User: The target is the bacterial molybdopterin synthase sulfur carrier subunit: MSIHVKLFAAFREIVGTGELDFPTEQARTVGELWGRLLARHPDLNAHVPSAAVNRMYAPLDQPLRAGDEVAFLPPVSGG

The starting antibody Fv, with each chain numbered sequentially: VH: EVQLVESGAEVKKPGSSVKVSCMASGGSIRRYFISWVRQAPGQGLEWMGGIFPFIGTTNYAQKFQGRVTITADASTSTVYMELSSLRSEDTAVYYCAREVDLSPDPSGSPALGVWGQGTTVTVSS VL: QSALTQPASLSGSPGQSITISCSGSSSDLGDDNYVSWYQQHPGKAPKLIIYDDSKRPSGVSDRLSGSKSGTTASLTISGLQAEDEADYYCSSFALGNRYVFGGGTKLTVL

Modelled complex:
Amino acid sequence: MSIHVKLFAAFREIVGTGELDFPTEQARTVGELWGRLLARHPDLNAHVPSAAVNRMYAPLDQPLRAGDEVAFLPPVSGG
Amino acid sequence: EVQLVESGAEVKKPGSSVKVSCMASGGSIRRYFISWVRQAPGQGLEWMGGIFPFIGTTNYAQKFQGRVTITADASTSTVYMELSSLRSEDTAVYYCAREVDLSPDPSGSPALGVWGQGTTVTVSS
Amino acid sequence: QSALTQPASLSGSPGQSITISCSGSSSDLGDDNYVSWYQQHPGKAPKLIIYDDSKRPSGVSDRLSGSKSGTTASLTISGLQAEDEADYYCSSFALGNRYVFGGGTKLTVL
């Protein structure tokens, strides 16, 4: 069972793809999914993401289910 | 390379609590799930729980739910495990363990790749 | 008491191959579980020797190999040496970010 992950902008560049499937058993929430990506892609550690689940803004504690689409975007630079 | 250094041995009375620390040197713990695993004398390994230090989210084995608390301080690269209401059967060596670095193998699965030296906790009346 | 079942002890002679089995339920050791193996010498912390069912971490000898079929995982050690004498634990990474361990196997090299 998997989560469909979409990565944009700098995150896509760091990971080397804009899309990947992630096993649902390894992350119960949006925040845990990001943590699992950090373990695999160290350069993401310099960033705080914005996230959406099924095209709707999601906080880090949002639960995930199999088949969910999770998008991570870098925050908009204030400057 | 990364080392996990645990706090020193403890001798405790039944009914008290113990708090063991686990400090990473040579690297950060922020990117990894950190687990606590114990081993009673002459017995096998028993997973107690773990934490994602980035977000503070914990998961505990059902056996320890309500008695164990795991916390992290990312600024000092330290994770803590506190076990309350101690009994003689809690006498064990307590290990912290960090998951493997999957950056060289992003398709790989979680496993406990780096271990502390262990902290002996003795509970005696 | 352990979620995963291992033989309590095994023995072999130098130069032989030995296989340590690890079995569990389909929820503890099935298609959605990932197996790892740990070696522990007396008085030492466990050391990861196999992860993701069959992968070896850097620095682990190619004499050690892992496999999984159905609800059984196996660790094979070929060309047994005296330093292989240790306790061996299988572990499964299970749904909900939890680990379960086997009861351990004491391997004696005679």

Reply: All structures and binding outcomes here come from computation, not measurement.

User: What is your verdict on heavy L102→S + light Y34→H + light N97→Q? Heavy L102 rests against target R40, light Y34 hydrogen-bonds to target E25, and light N97 to target E32 and R36.

Reply: Unfavourable; predicted binding goes down. The mutant has no reliable placement, and no single change can be blamed.

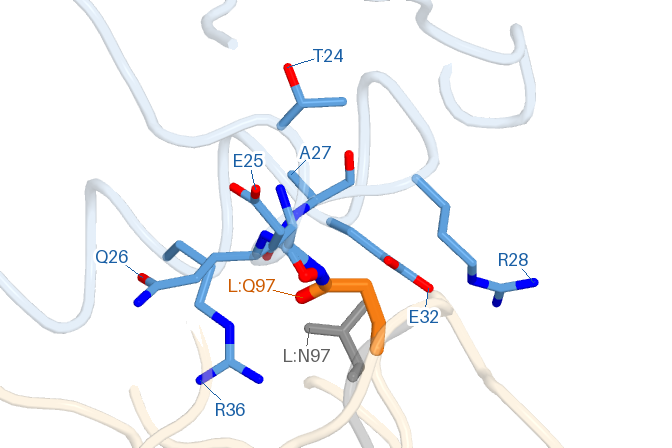
Light N97→Q near target E32 and R36, with the old side chain gray, the new orange and target residues blue. Here and below, any dashes link polar atoms that lie close in one sampled model; the discussion ignores those that don't recur across predictions.

User: What happens with light N97→Y alone, replacing that partner of target E32 and R36?

Reply: Predicted binding gets much weaker, with no dependable pose. The ring may not fit these surroundings as they stand.

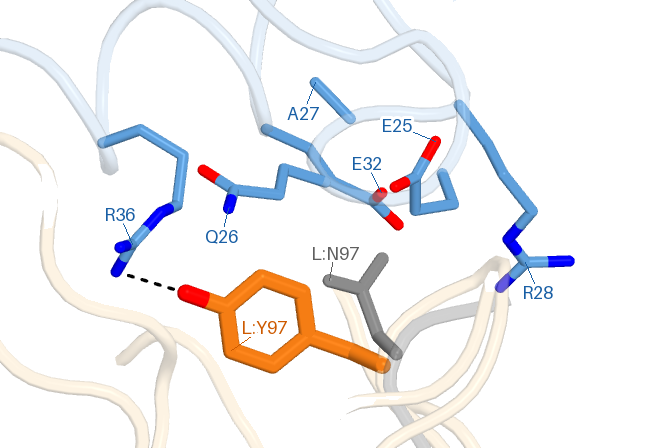
Light N97→Y beside target E32 and R36.

User: Is binding enhanced by heavy R31→T + heavy L102→F + light N33→H? Heavy R31 hydrogen-bonds to the backbone of target L38 and A39, heavy L102 meets target R40, and light N33 has no lasting contact.

Reply: No, it is predicted to be greatly diminished, and the pose is uncertain. Losing arginine's reach may contribute, but the changes are inseparable.

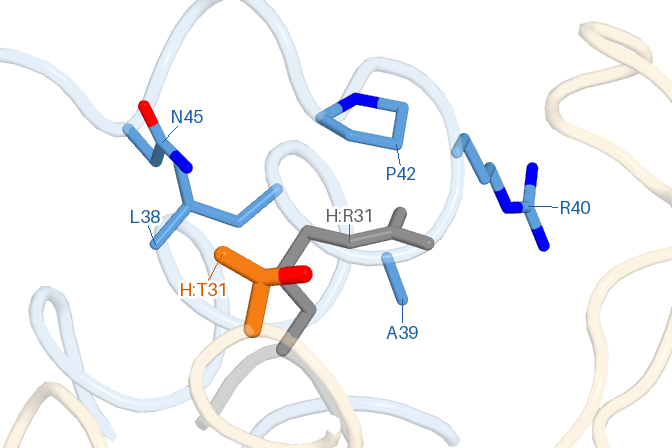
Heavy R31→T near target L38, A39 and P42.

User: Heavy F33 grazes target R36. Is heavy F33→L tighter, looser or the same?

Reply: Looser, the model says, with no trustworthy pose. So faint a contact hardly explains that.

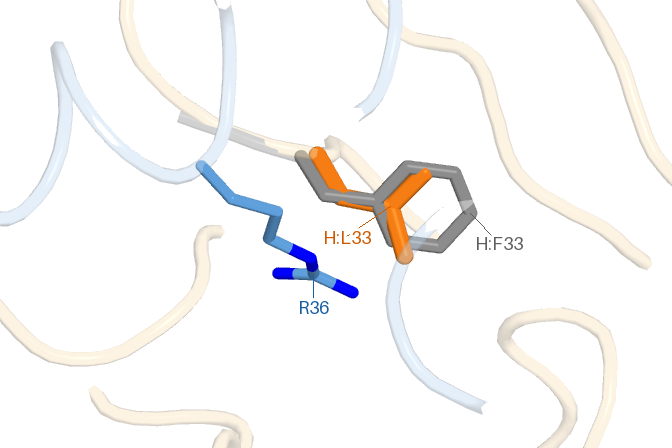
Heavy F33→L beside target R36.

User: True or false: heavy S103→F, where serine lies against target P42, would outperform the running best.

Reply: False; it is expected to underperform badly. No clear pose emerges, perhaps because the ring crowds this stretch of heavy CDR3.

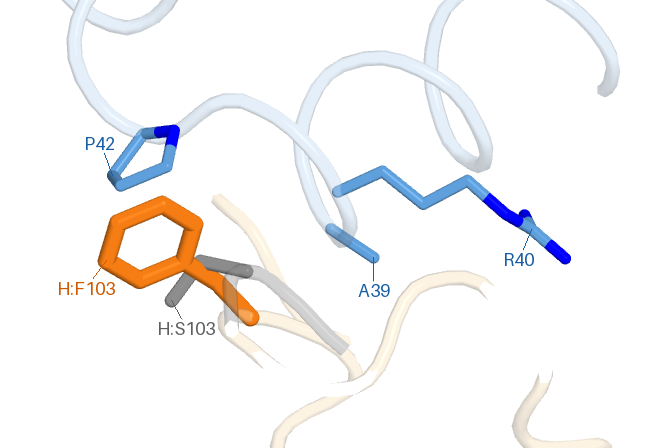
Heavy S103→F near target R40 and P42.

User: How do you judge light Y34→E? The tyrosine touches and hydrogen-bonds to target E25.

Reply: Neutral; predicted binding is flat, so the start remains the running best. The glutamate only brushes target Q26, and heavy I55 leaves target E32. Light N97 gains a backbone bond to target E25, possibly compensating.

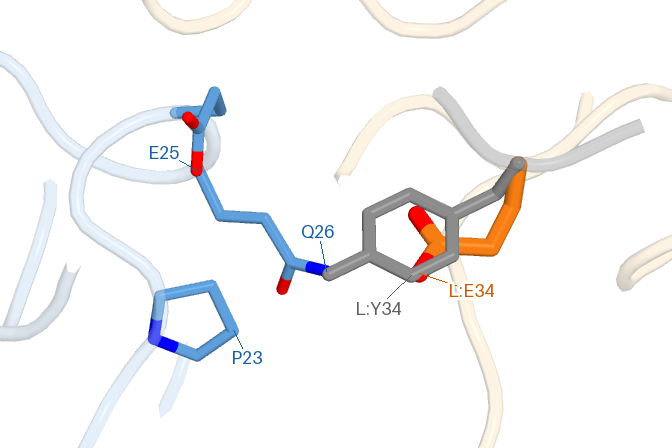
Light Y34→E near target E25 and Q26.

User: Light L95 sits against target E25. What happens with light L95→R?

Reply: Predicted binding improves, making this the running best. Arginine keeps the contact, and light G96 gains a backbone hydrogen bond to target E25. Positive charge probably suits that acidic residue, which also has light D32 nearby.

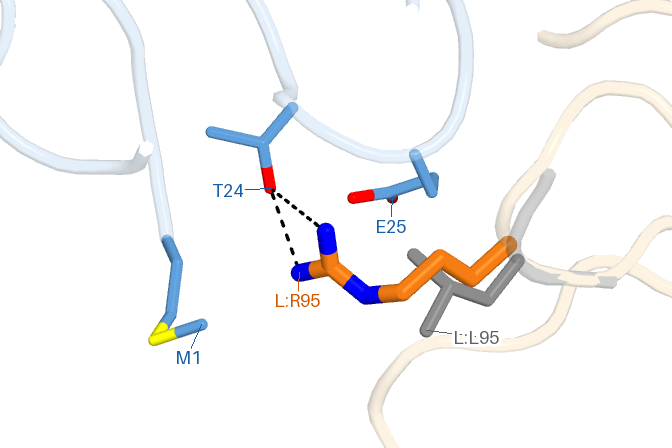
Light L95→R beside target T24 and E25.

User: On this background, does heavy F33→L, at the fringe of target R36, enhance binding?

Reply: No, computed binding is sharply diminished. Leucine skims target R36 just as phenylalanine does, so the contacts offer no explanation.

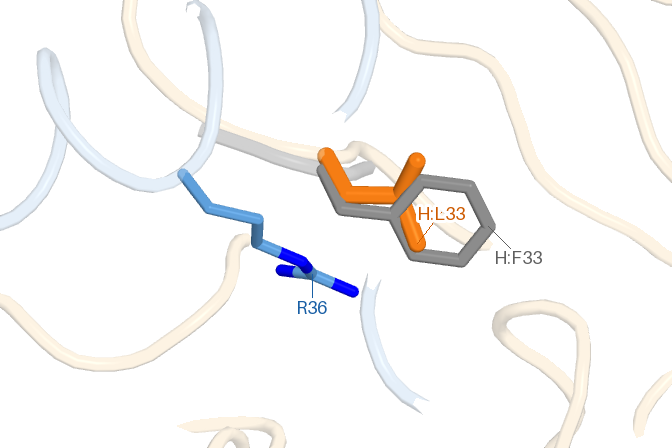
Heavy F33→L next to target R36.

User: Heavy T57 leans on target E32. Tighter, looser or the same with heavy T57→S?

Reply: Tighter in the prediction, and it is carried forward. Serine keeps that contact and hydrogen-bonds to target R28 and E32, while heavy F52 reaches target G35. Dropping the methyl group likely lets the hydroxyl settle closer.

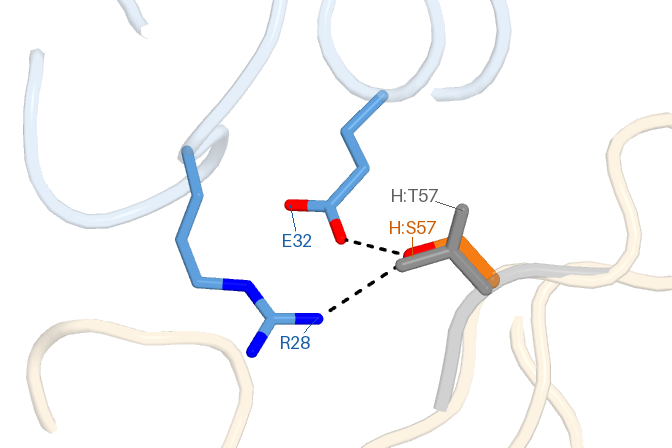
Heavy T57→S with target R28 and E32.

User: True or false: light F93→I + light R95→S + light N97→Y would beat the running best. Light F93 contacts target Q26, light R95 target T24 and E25, and light N97 target E32 and R36.

Reply: False; it is predicted to underperform. Tyrosine spreads over target Q26, A27, R28 and E32, but isoleucine and serine scarcely reach target E25. Backbone bonds from light G96 to target E25 and heavy R31 to target A39 disappear, perhaps outweighing the gains.

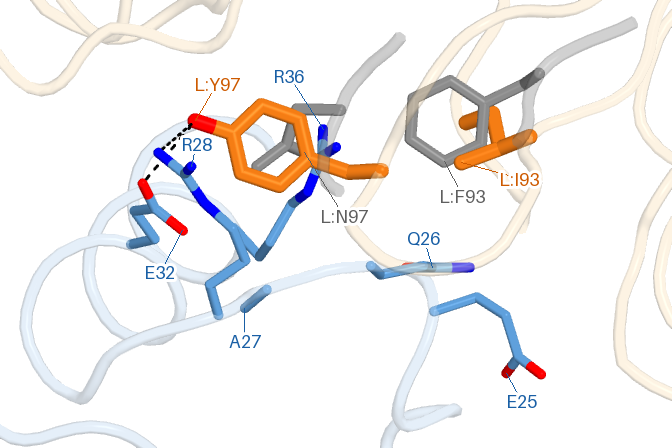
Light N97→Y + light F93→I near target E25, Q26, R28 and E32.

User: With heavy S57 in place, what verdict does heavy F33→L get? The ring still only brushes target R36.

Reply: Unfavourable; modelled binding falls steeply. Leucine's contact is equally faint, but heavy R31 loses target A39 and N45, and heavy F52 loses target G35. The ring may be bracing its neighbours here.

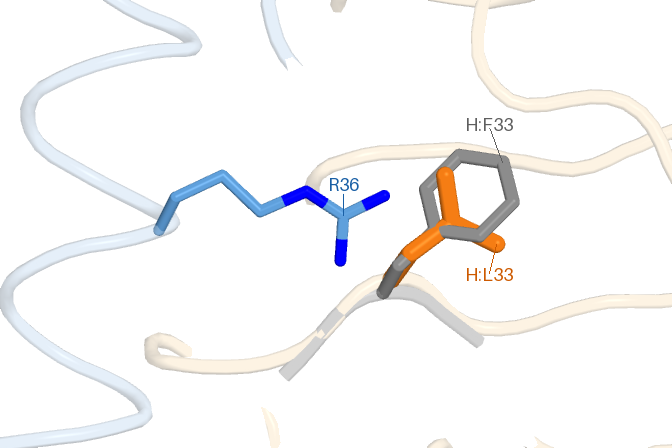
Heavy F33→L and target R36.

User: What happens with heavy F33→L + light F93→I + light N97→Y? The old residues meet target R36 faintly, target Q26, and target E32 and R36, respectively.

Reply: Predicted binding improves, and all three join the running best. Tyrosine covers target Q26, R28 and E32, hydrogen-bonding to the last two and, through its backbone, to target E25. Heavy N59 gains a bond to target R28, and light D32 to the backbone of target M1. Leucine and isoleucine hardly touch the target.

Heavy F33→L and light N97→Y each lose alone on earlier backgrounds, so context matters. The smaller side chains may make room for tyrosine, and retaining light R95 may help, but no mutant isolates either effect.

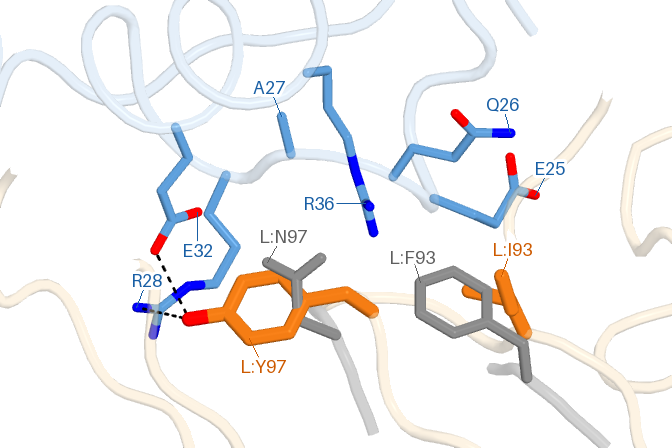
Light N97→Y + light F93→I with target E25, Q26, R28 and E32.

User: Is binding enhanced by heavy S57→Y? The serine hydrogen-bonds to target E32.

Reply: No, it is expected to drop heavily, with no convincing pose. Since serine also beats threonine, space here is probably tight.

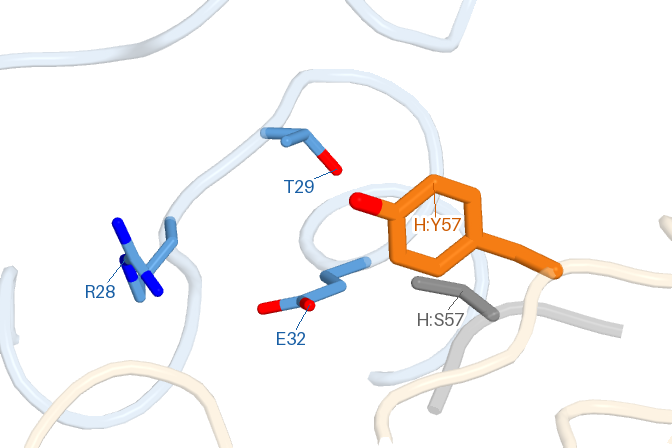
Heavy S57→Y near target R28 and E32.

User: Heavy I55 nestles against target G31. Is heavy I55→L tighter, looser or the same?

Reply: Far looser, as modelled, although leucine touches both target G31 and E32. Contacts don't explain it; isoleucine's branching may suit the loop better.

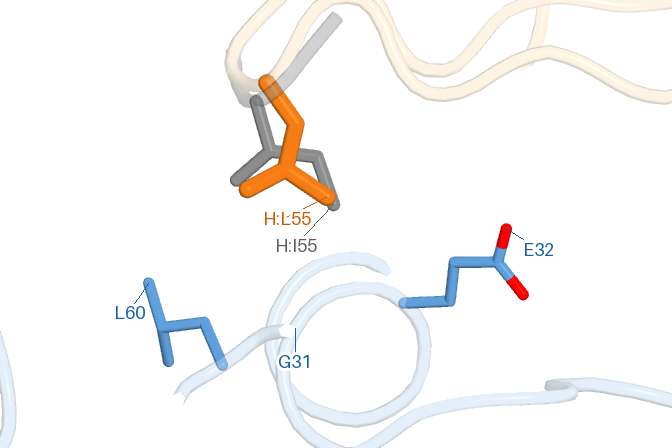
Heavy I55→L beside target G31 and E32.

User: True or false: heavy Y32→P would outperform the running best. The tyrosine just grazes target A39.

Reply: False; the prediction is much worse and the pose unresolved. Proline may distort the loop carrying heavy R30 and R31.

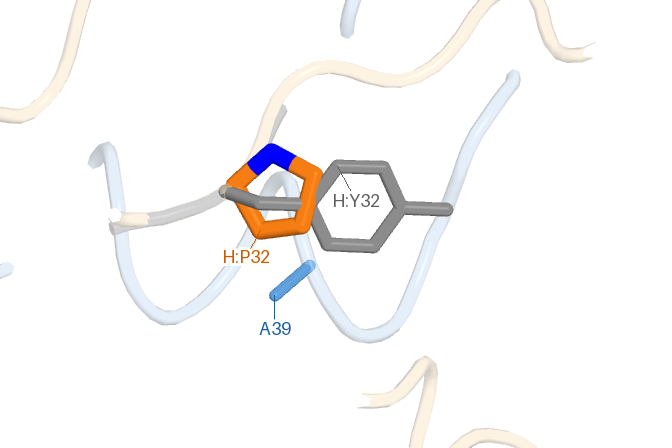
Heavy Y32→P near target A39, overlaid on the earlier design's pose.

User: Your verdict on heavy R31→I + light R95→Y + light G96→K? Heavy R31 bonds to the backbone of target L38 and A39, light R95 now only skims target E25, and light G96 bonds to its backbone.

Reply: Strongly unfavourable; predicted binding goes down. Isoleucine touches target L38, P42 and N45, tyrosine skims target E25, and lysine meets target R28, a like charge. All three backbone bonds vanish, a plausible cause, though the changes share the blame.

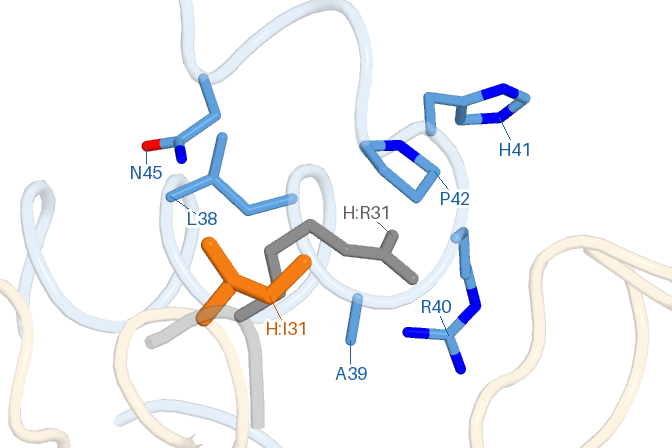
Heavy R31→I near target L38, A39, P42 and N45.

User: What happens with heavy R31→N + heavy L102→Y + heavy G108→F? Heavy R31 holds target L38 and A39, heavy L102 target A39 and R40, and heavy G108 bonds through backbone to target R40.

Reply: Computed binding gets far weaker. Asparagine retains only contact with target L38, and tyrosine has no stable partner. Phenylalanine reaches target L20, F22, P23, L37 and R40, but heavy P106 releases target R40 despite new bonds there from heavy D101 and S103. The added bulk may be rearranging the loop at a net cost.

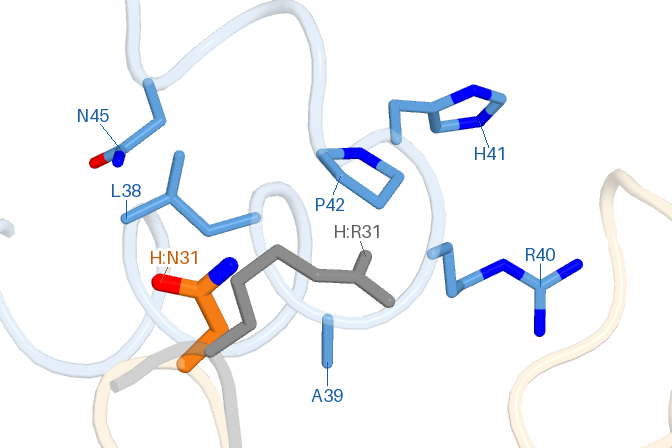
Heavy R31→N near target L38, A39, P42 and N45.

User: Which design is best overall, and what does this target want?

Reply: The best carries heavy F33→L + heavy T57→S + light F93→I + light L95→R + light N97→Y. It is predicted to bind far better than the start, with a confident interface: VH: EVQLVESGAEVKKPGSSVKVSCMASGGSIRRYLISWVRQAPGQGLEWMGGIFPFIGSTNYAQKFQGRVTITADASTSTVYMELSSLRSEDTAVYYCAREVDLSPDPSGSPALGVWGQGTTVTVSS VL: QSALTQPASLSGSPGQSITISCSGSSSDLGDDNYVSWYQQHPGKAPKLIIYDDSKRPSGVSDRLSGSKSGTTASLTISGLQAEDEADYYCSSIARGYRYVFGGGTKLTVL

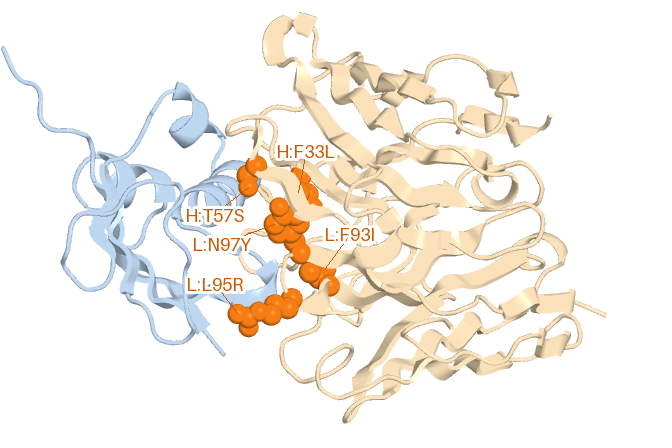
The final complex, with the target pale blue, the binder pale orange and side chains differing from the start as orange spheres.

The predictions favour a positive side chain at light 95 near target E25, and a small hydroxyl at heavy 57 against target E32. Tyrosine at light 97 spans target E25 to E32, but is favoured only in company with heavy L33, light I93 and light R95.

Along the target's helix, they favour keeping aromatic heavy F52 and F54, branched heavy I55, and acidic heavy E99 paired with target R36. Heavy R30 and R31 supply long hydrogen-bond donors to target N45 and L38, while heavy L102, P106 and G108 fit around target R40.

They disfavour aromatic bulk at heavy 57 or 103, proline at heavy 32, leucine at heavy 55, and heavy F33→L alone. Every mutant replacing heavy R31 or L102 also fares worse, though always alongside other changes.